How does a binder grip helices whose exposed methionines, leucines and valines lie among aspartates, arginine and lysine? It must cover the greasy side chains while leaving their charged neighbours with partners or water. That is the problem posed by this site on a DUF982 domain-containing protein from a Neorhizobium species. Every structure and effect described here comes from computation, not measurement.

Target: MDNPKVATVKVRLPGEGAYRELTSIVDLADALMKEWPFEGSSPARYRARVKCLDAMNGLCGPEDARTAFIAACREAGIDFVSGWSVCLKRRSEF

Starting nanobody: QVQLVESGGGLVQAEGSLRLSCLVSGDTRVYFGIGWYRQAPGKQREFVARILLSGRIDYADSVRGRFTISKDNSKKTLYLQMGSLQPEDTAVYYCRLDFYDDYWGQGTQVTVSS

Structure prediction before any mutation:
Amino acid sequence: MDNPKVATVKVRLPGEGAYRELTSIVDLADALMKEWPFEGSSPARYRARVKCLDAMNGLCGPEDARTAFIAACREAGIDFVSGWSVCLKRRSEF
Amino acid sequence: QVQLVESGGGLVQAEGSLRLSCLVSGDTRVYFGIGWYRQAPGKQREFVARILLSGRIDYADSVRGRFTISKDNSKKTLYLQMGSLQPEDTAVYYCRLDFYDDYWGQGTQVTVSS
């Protein structure tokens, strides 16, 4: 069974000491089902779940799910890396 | 529309076995997870076991080694094989599907007598 690829996102989930590398829709879905730091209503997390299912069902591209996942990380305050090295991880031109 | 229908509950003696079934209807070829929860009288509903999209299986510590979760995709059925049953396993057992929304079945009563 094919598992659509996504551009890498590294995340440090609650209870995990190191970054986990996420490179596919299944990786994103697994992270969304594991312990998430916010309990209760989480609109961005819900949207990320919807986009992951949509991507698996062929209703959107895998990059749409990745974008929604990153938004969920921002909403939850989860540490993530989705681009250049950590030393260039400042608000600047992006 | 998604529906979950549990069956297989009943009265069983301690150390006995039961197999629960959950029939899933609707177009659910892909979902985040599917599993079992239970609720004993006067207690909050608690996690028992689940199968994730990745195929990973999680068990609650209280049932690990005694219960086995499995599914048959061709029959759209989730199973829970319960062995070495004890009175503290007495509860209503619910099937849960983590899909676009969270879906629950009606529950099936399991009663374990000493």
């Amino acid at each position: 069974m094919d598992n659509p690829k996504v551009a890498t996102v590294k995340v440090r989930l609650p209870g995990e000491g190191a970054y986990r590398e996420l490179t596919s829709i299944v990786d994103l879905a697994d992270a969304l089902m594991k312990e998430w730091p916010f309990e209760g209503s989480s609109p961005a997390r819900y949207r990320a779940r919807v986009k992951c299912l949509d991507a698996m069902n062929g209703l959107c591209g895998p990059e749409d799910a990745r974008t929604a996942f990153i938004a969920a990380c921002r909403e939850a305050g989860i540490d993530f890396v989705s681009g250049w090295s950590v030393c260039l991880k400042r608000r600047s031109e992006f | 529309q998604v529906q979950l229908v549990e069956s297989g509950g009943g009265l069983v003696q301690a150390e006995g076995s039961l197999r629960l079934s959950c029939l899933v209807s609707g177009d659910t070829r892909v979902y985040f997870g599917i599993g079992w929860y239970r609720q004993a009288p006067g207690k909050q509903r608690e996690f028992v076991a689940r199968i994730l999209l990745s195929g990973r299986i999680d068990y609650a510590d209280s049932v690990r080694g005694r219960f086995t979760i499995s599914k048959d995709n061709s029959k759209k059925t989730l199973y829970l094989q319960m062995g070495s049953l004890q009175p503290e396993d007495t509860a209503v057992y619910y099937c849960r599907l983590d899909f676009y929304d969270d879906y629950w079945g009606q529950g099936t009563q399991v009663t374990v007598s000493s």

Numbering is sequential along each chain, with no antibody scheme. Substitutions are always in the binder, and each variant is compared with the reference, the best design so far.

Q: With phenylalanine in place of Leu52 and lysine in place of Tyr100, is predicted binding stronger or weaker?

A: Weaker. In the reference, Leu52 rests on target Met33, while Tyr100 covers target Val50 and Leu53 and hydrogen-bonds to Asp54 and Asn57. The variant has no reliable pose, and either substitution could be responsible.

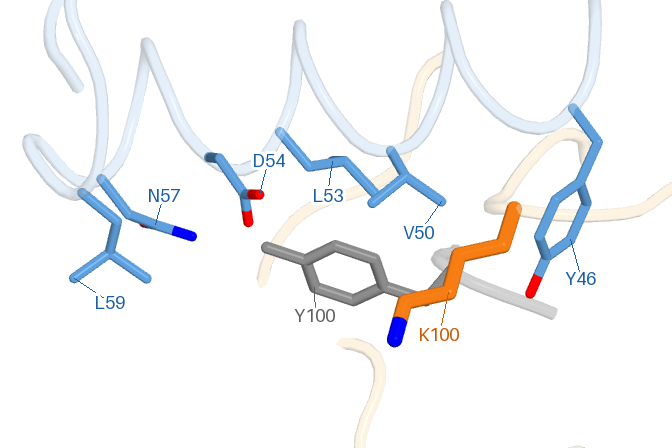
Lysine (orange) in place of Tyr100 (gray), with target residues (blue) including Val50, Leu53 and Asp54. Dashes in these pictures mark polar contacts in a single prediction; only those that persist from model to model count as bonds in the text.

Q: Does valine in place of Thr28, with glutamate in place of Asp58, sacrifice predicted strength?

A: No, strength improves, and this becomes the reference. Position 28 makes no lasting contact either way. The longer Glu58 just reaches target Lys34, a plausible charge attraction, though neither substitution is tested alone.

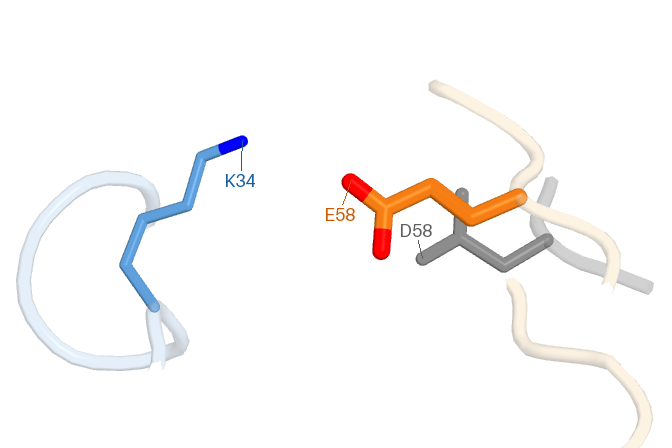
Glutamate in place of Asp58, with target Lys34.

Q: Is glutamate in place of Tyr100, with glutamine in place of Asp102, a predicted upgrade?

A: No, a steep downgrade, with no dependable pose. The pair removes both the tyrosine ring and the charge behind Asp102's salt bridge to target Arg49. Glu100 might also repel target Asp54.

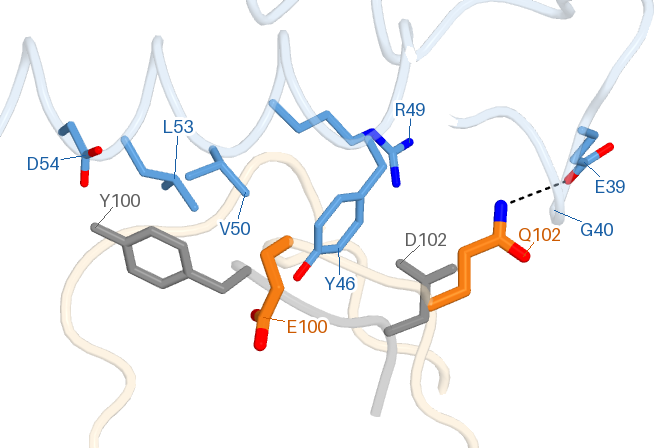
Glutamate and glutamine in place of Tyr100 and Asp102, with target Arg49, Val50, Leu53 and Asp54.

Q: Stronger or weaker: what is predicted for leucine in place of Phe32?

A: Stronger, and it is carried forward. Leucine keeps the ring's contacts with target Met33, Arg49 and Leu53 but gives up Ala29 and Cys52. The smaller side chain may let the loops settle better: binder Leu53 gains target Met56, and new hydrogen bonds join binder Ser54 to target Asp30 and binder Tyr100 to the target's Asp54 backbone.

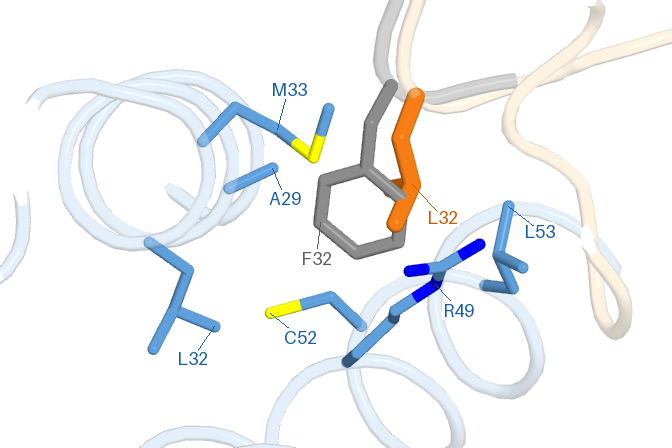
Leucine in place of Phe32, with target Ala29, Met33, Arg49, Cys52 and Leu53.

Q: Does leucine in place of Asp98, with isoleucine in place of Phe99, cost predicted strength?

A: Yes, a great deal. Leu98 adds target Arg49 to the existing Met33 contact, but Ile99 only grazes target Leu53 and loses the backbone hydrogen bond to Arg49. Binder Leu32 leaves target Met33, and binder Tyr37 meets target Glu35, suggesting a shifted fit.

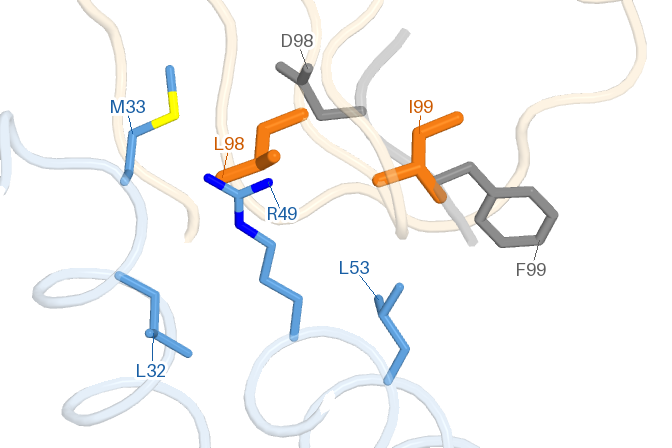
Leucine and isoleucine in place of Asp98 and Phe99, with target Met33, Arg49 and Leu53.

Q: Is phenylalanine in place of Leu53, with glutamine in place of Ser54, an expected upgrade?

A: No, a severe downgrade. In the reference, binder Leu53 lies against target Val26 and Met56, and Ser54 hydrogen-bonds to target Asp30 through backbone and side chain. Two bulkier residues may crowd this spot, but no credible pose emerges to show it.

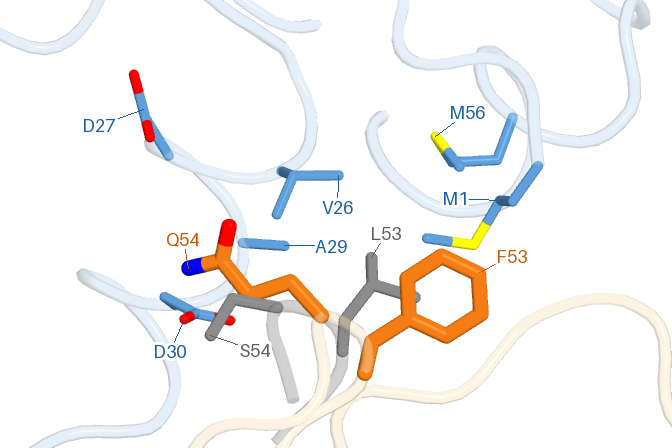
Phenylalanine and glutamine in place of Leu53 and Ser54, overlaid on the reference pose with target Val26, Asp30 and Met56.

Q: Is modelled binding stronger or weaker with isoleucine in place of Val30?

A: Neither; about equal, so valine stays. Isoleucine keeps target Met56 and adds Met1, but touching the probably mobile chain end seems to be worth little.

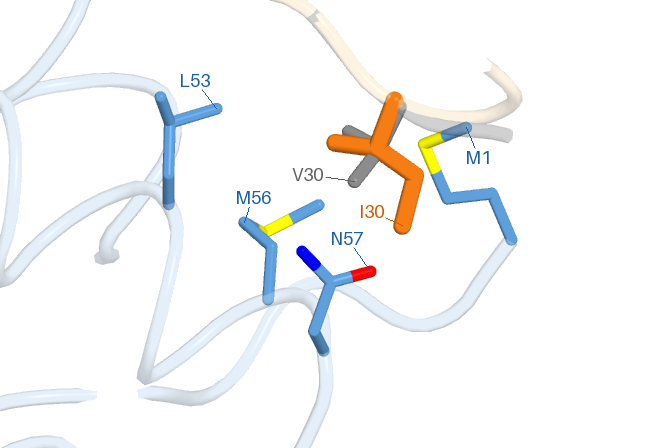
Isoleucine in place of Val30, with target Met1 and Met56.

Q: Does arginine in place of Leu53 sacrifice predicted strength?

A: Yes, heavily. Arginine still touches target Val26 and Met56, so lost packing does not explain it. Placing a charge on this greasy patch may be costly, and binder Arg56 now approaches the like-charged target Arg20.

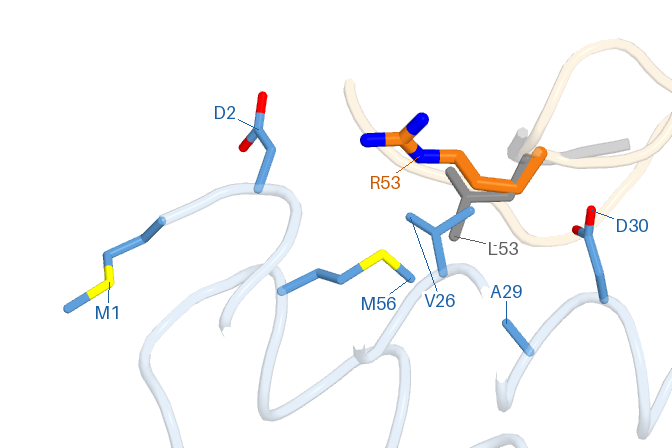
Arginine in place of Leu53, with target Val26, Asp30 and Met56.

Q: Is methionine in place of Leu32 a computed upgrade?

A: No, a major downgrade, leaving the pose uncertain. Leucine nestles among target Met33, Arg49 and Leu53. Since phenylalanine also does less well here, compact, branched shape probably matters beyond hydrophobicity.

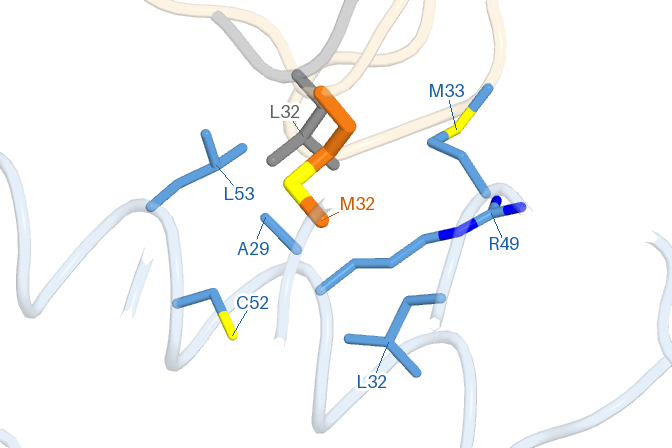
Methionine in place of Leu32, with target Met33, Arg49 and Leu53.

Q: Does lysine in place of Tyr31 make predicted binding stronger or weaker?

A: Much weaker, with no trustworthy pose. Tyrosine only brushes target Leu53, so its contacts do not account for the loss.

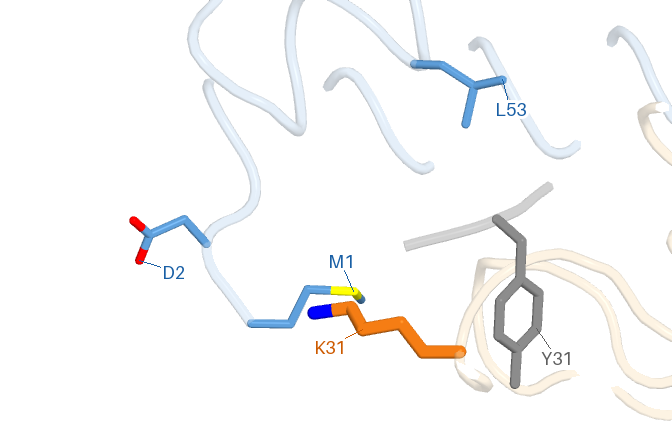
Lysine in place of Tyr31, overlaid on the reference pose with target Met1, Asp2 and Leu53.

Q: Does isoleucine in place of Tyr31 give up expected strength?

A: Yes, a lot, and again no pose is convincing. With both charged and greasy replacements faring badly, the tyrosine may be supporting the shape of CDR1 more than gripping target Leu53.

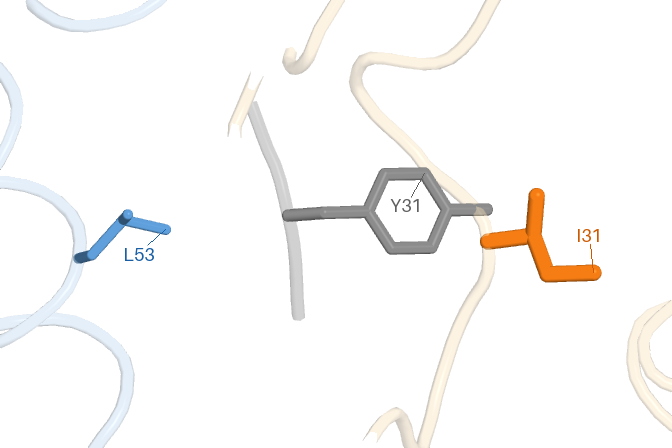
Isoleucine in place of Tyr31, overlaid on the reference pose with target Leu53.

Q: Is alanine in place of Gly33, with proline in place of Ile57, a predicted upgrade?

A: Yes, an upgrade, and the new reference. Alanine's methyl meets target Met33, where glycine made no steady contact, and binder Leu53 gains a backbone hydrogen bond to target Asp30. Position 57 stays off the target, though proline may stiffen CDR2. The credit cannot be divided.

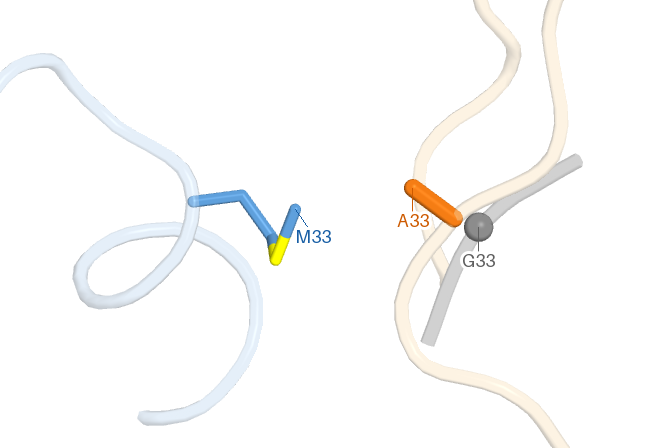
Alanine in place of Gly33, with target Met33.

Q: With isoleucine in place of Leu53 and arginine in place of Tyr100, is computed binding stronger or weaker?

A: Weaker. Ile53 trades target Val26 and the Asp30 hydrogen bond for Met1 and Met56. Arg100 keeps target Leu53 and forms a salt bridge with Asp54, but loses Val50 and the backbone hydrogen bond to Tyr46. The new charge pair apparently cannot repay the combined losses.

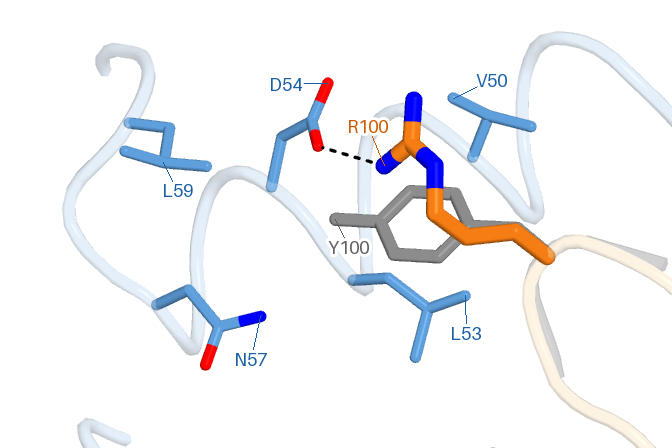
Arginine in place of Tyr100, with target Val50, Leu53 and Asp54.

Q: Does aspartate in place of Tyr100 sacrifice modelled strength?

A: Yes, drastically, and no reliable pose remains. Tyrosine covers target Val50 and Leu53 while hydrogen-bonding to Asp54. Aspartate is probably too short and polar for the first job and wrongly charged for the second.

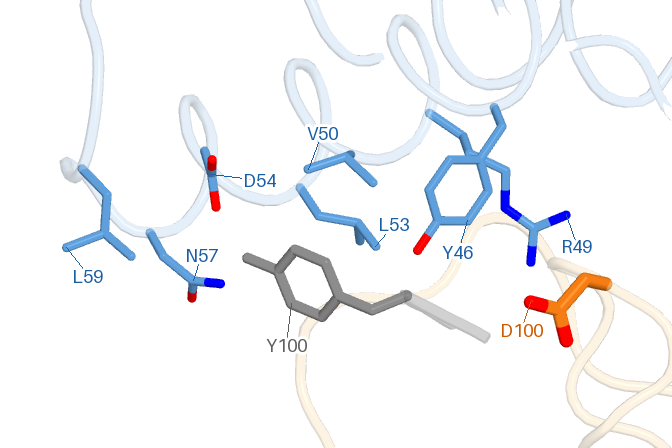
Aspartate in place of Tyr100, overlaid on the reference pose with target Val50, Leu53 and Asp54.

Q: Is leucine in place of Phe99 a predicted upgrade?

A: No, more of a sidegrade, so phenylalanine stays. A backbone hydrogen bond to target Arg49 gives way to packing against target Leu53, while binder Arg56 nears target Arg20. The ring itself appears dispensable.

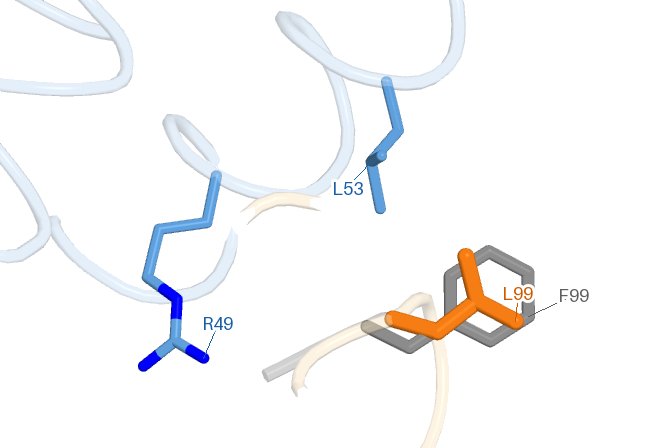
Leucine in place of Phe99, with target Arg49 and Leu53.

Q: Stronger or weaker: what is expected of arginine in place of Leu52 with tryptophan in place of Phe99?

A: Weaker. Trp99 retains the backbone bond to target Arg49. Arg52 forms a salt bridge with target Asp30 but abandons Met33. Backbone hydrogen bonds from binder Leu53 and Ser54 to Asp30 vanish, as does binder Arg50's bond to the Met33 backbone. This suggests a disturbed CDR2, though tryptophan may contribute.

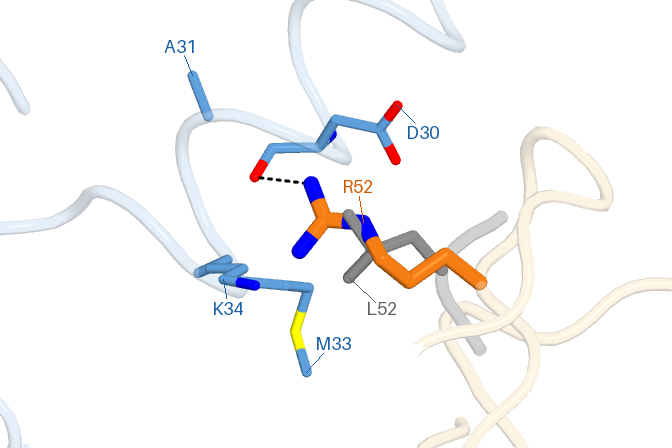
Arginine in place of Leu52, with target Asp30 and Met33.

Q: Does phenylalanine in place of Leu53, on its own, sacrifice predicted strength?

A: Yes. The ring lies on target Met56 instead of Val26, and binder positions 53 and 54 both lose their backbone hydrogen bonds to target Asp30. Leucine's shape seems better at holding this loop against the helix.

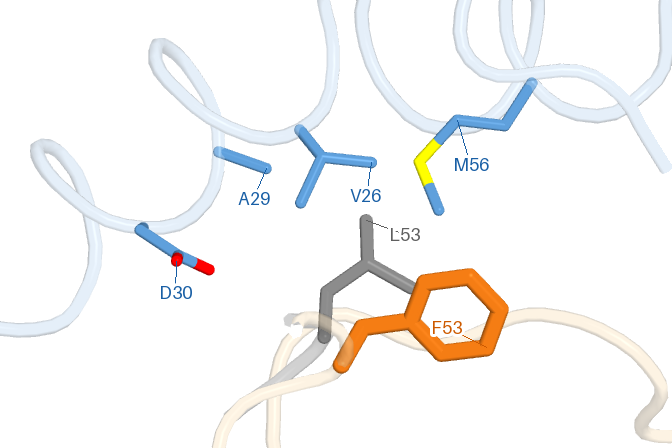
Phenylalanine in place of Leu53, with target Val26, Asp30 and Met56.

The best design overall carries Val28, Leu32, Ala33, Pro57 and Glu58. Its modelled interface is confident, and its predicted binding is far better than the starting nanobody's.

Final design: QVQLVESGGGLVQAEGSLRLSCLVSGDVRVYLAIGWYRQAPGKQREFVARILLSGRPEYADSVRGRFTISKDNSKKTLYLQMGSLQPEDTAVYYCRLDFYDDYWGQGTQVTVSS

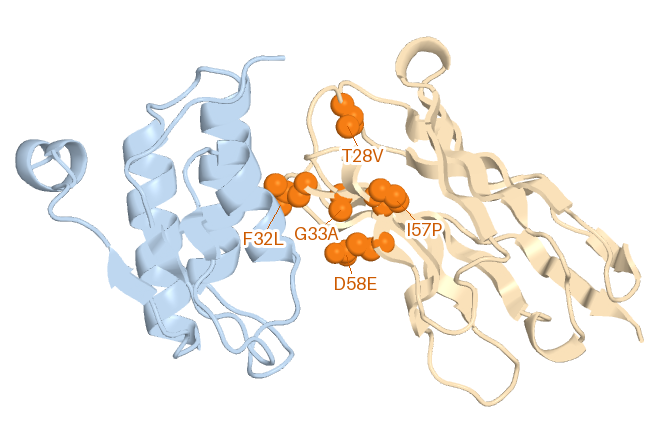
The final complex, with the target pale blue, the binder pale orange and side chains that differ from the start as orange spheres.

For this target, the predictions favor compact hydrophobic side chains: binder Leu32 among target Met33, Arg49 and Leu53; binder Ala33 and Leu52 on target Met33; and binder Leu53 on target Val26. They favor tyrosine at binder position 100, combining packing with hydrogen bonds to target Asp54, and at 31, despite its slight contact. Polar partners complete the modelled interface, with binder Ser54 at target Asp30, and binder Glu58 and Asp102 in salt bridges with target Lys34 and Arg49.

Binder position 30 tolerates isoleucine, and 99 tolerates leucine. The predictions discourage charged residues at 53 or 100, a ring at 53, methionine or phenylalanine at 32, and new salt bridges bought at the expense of packing and backbone hydrogen bonds.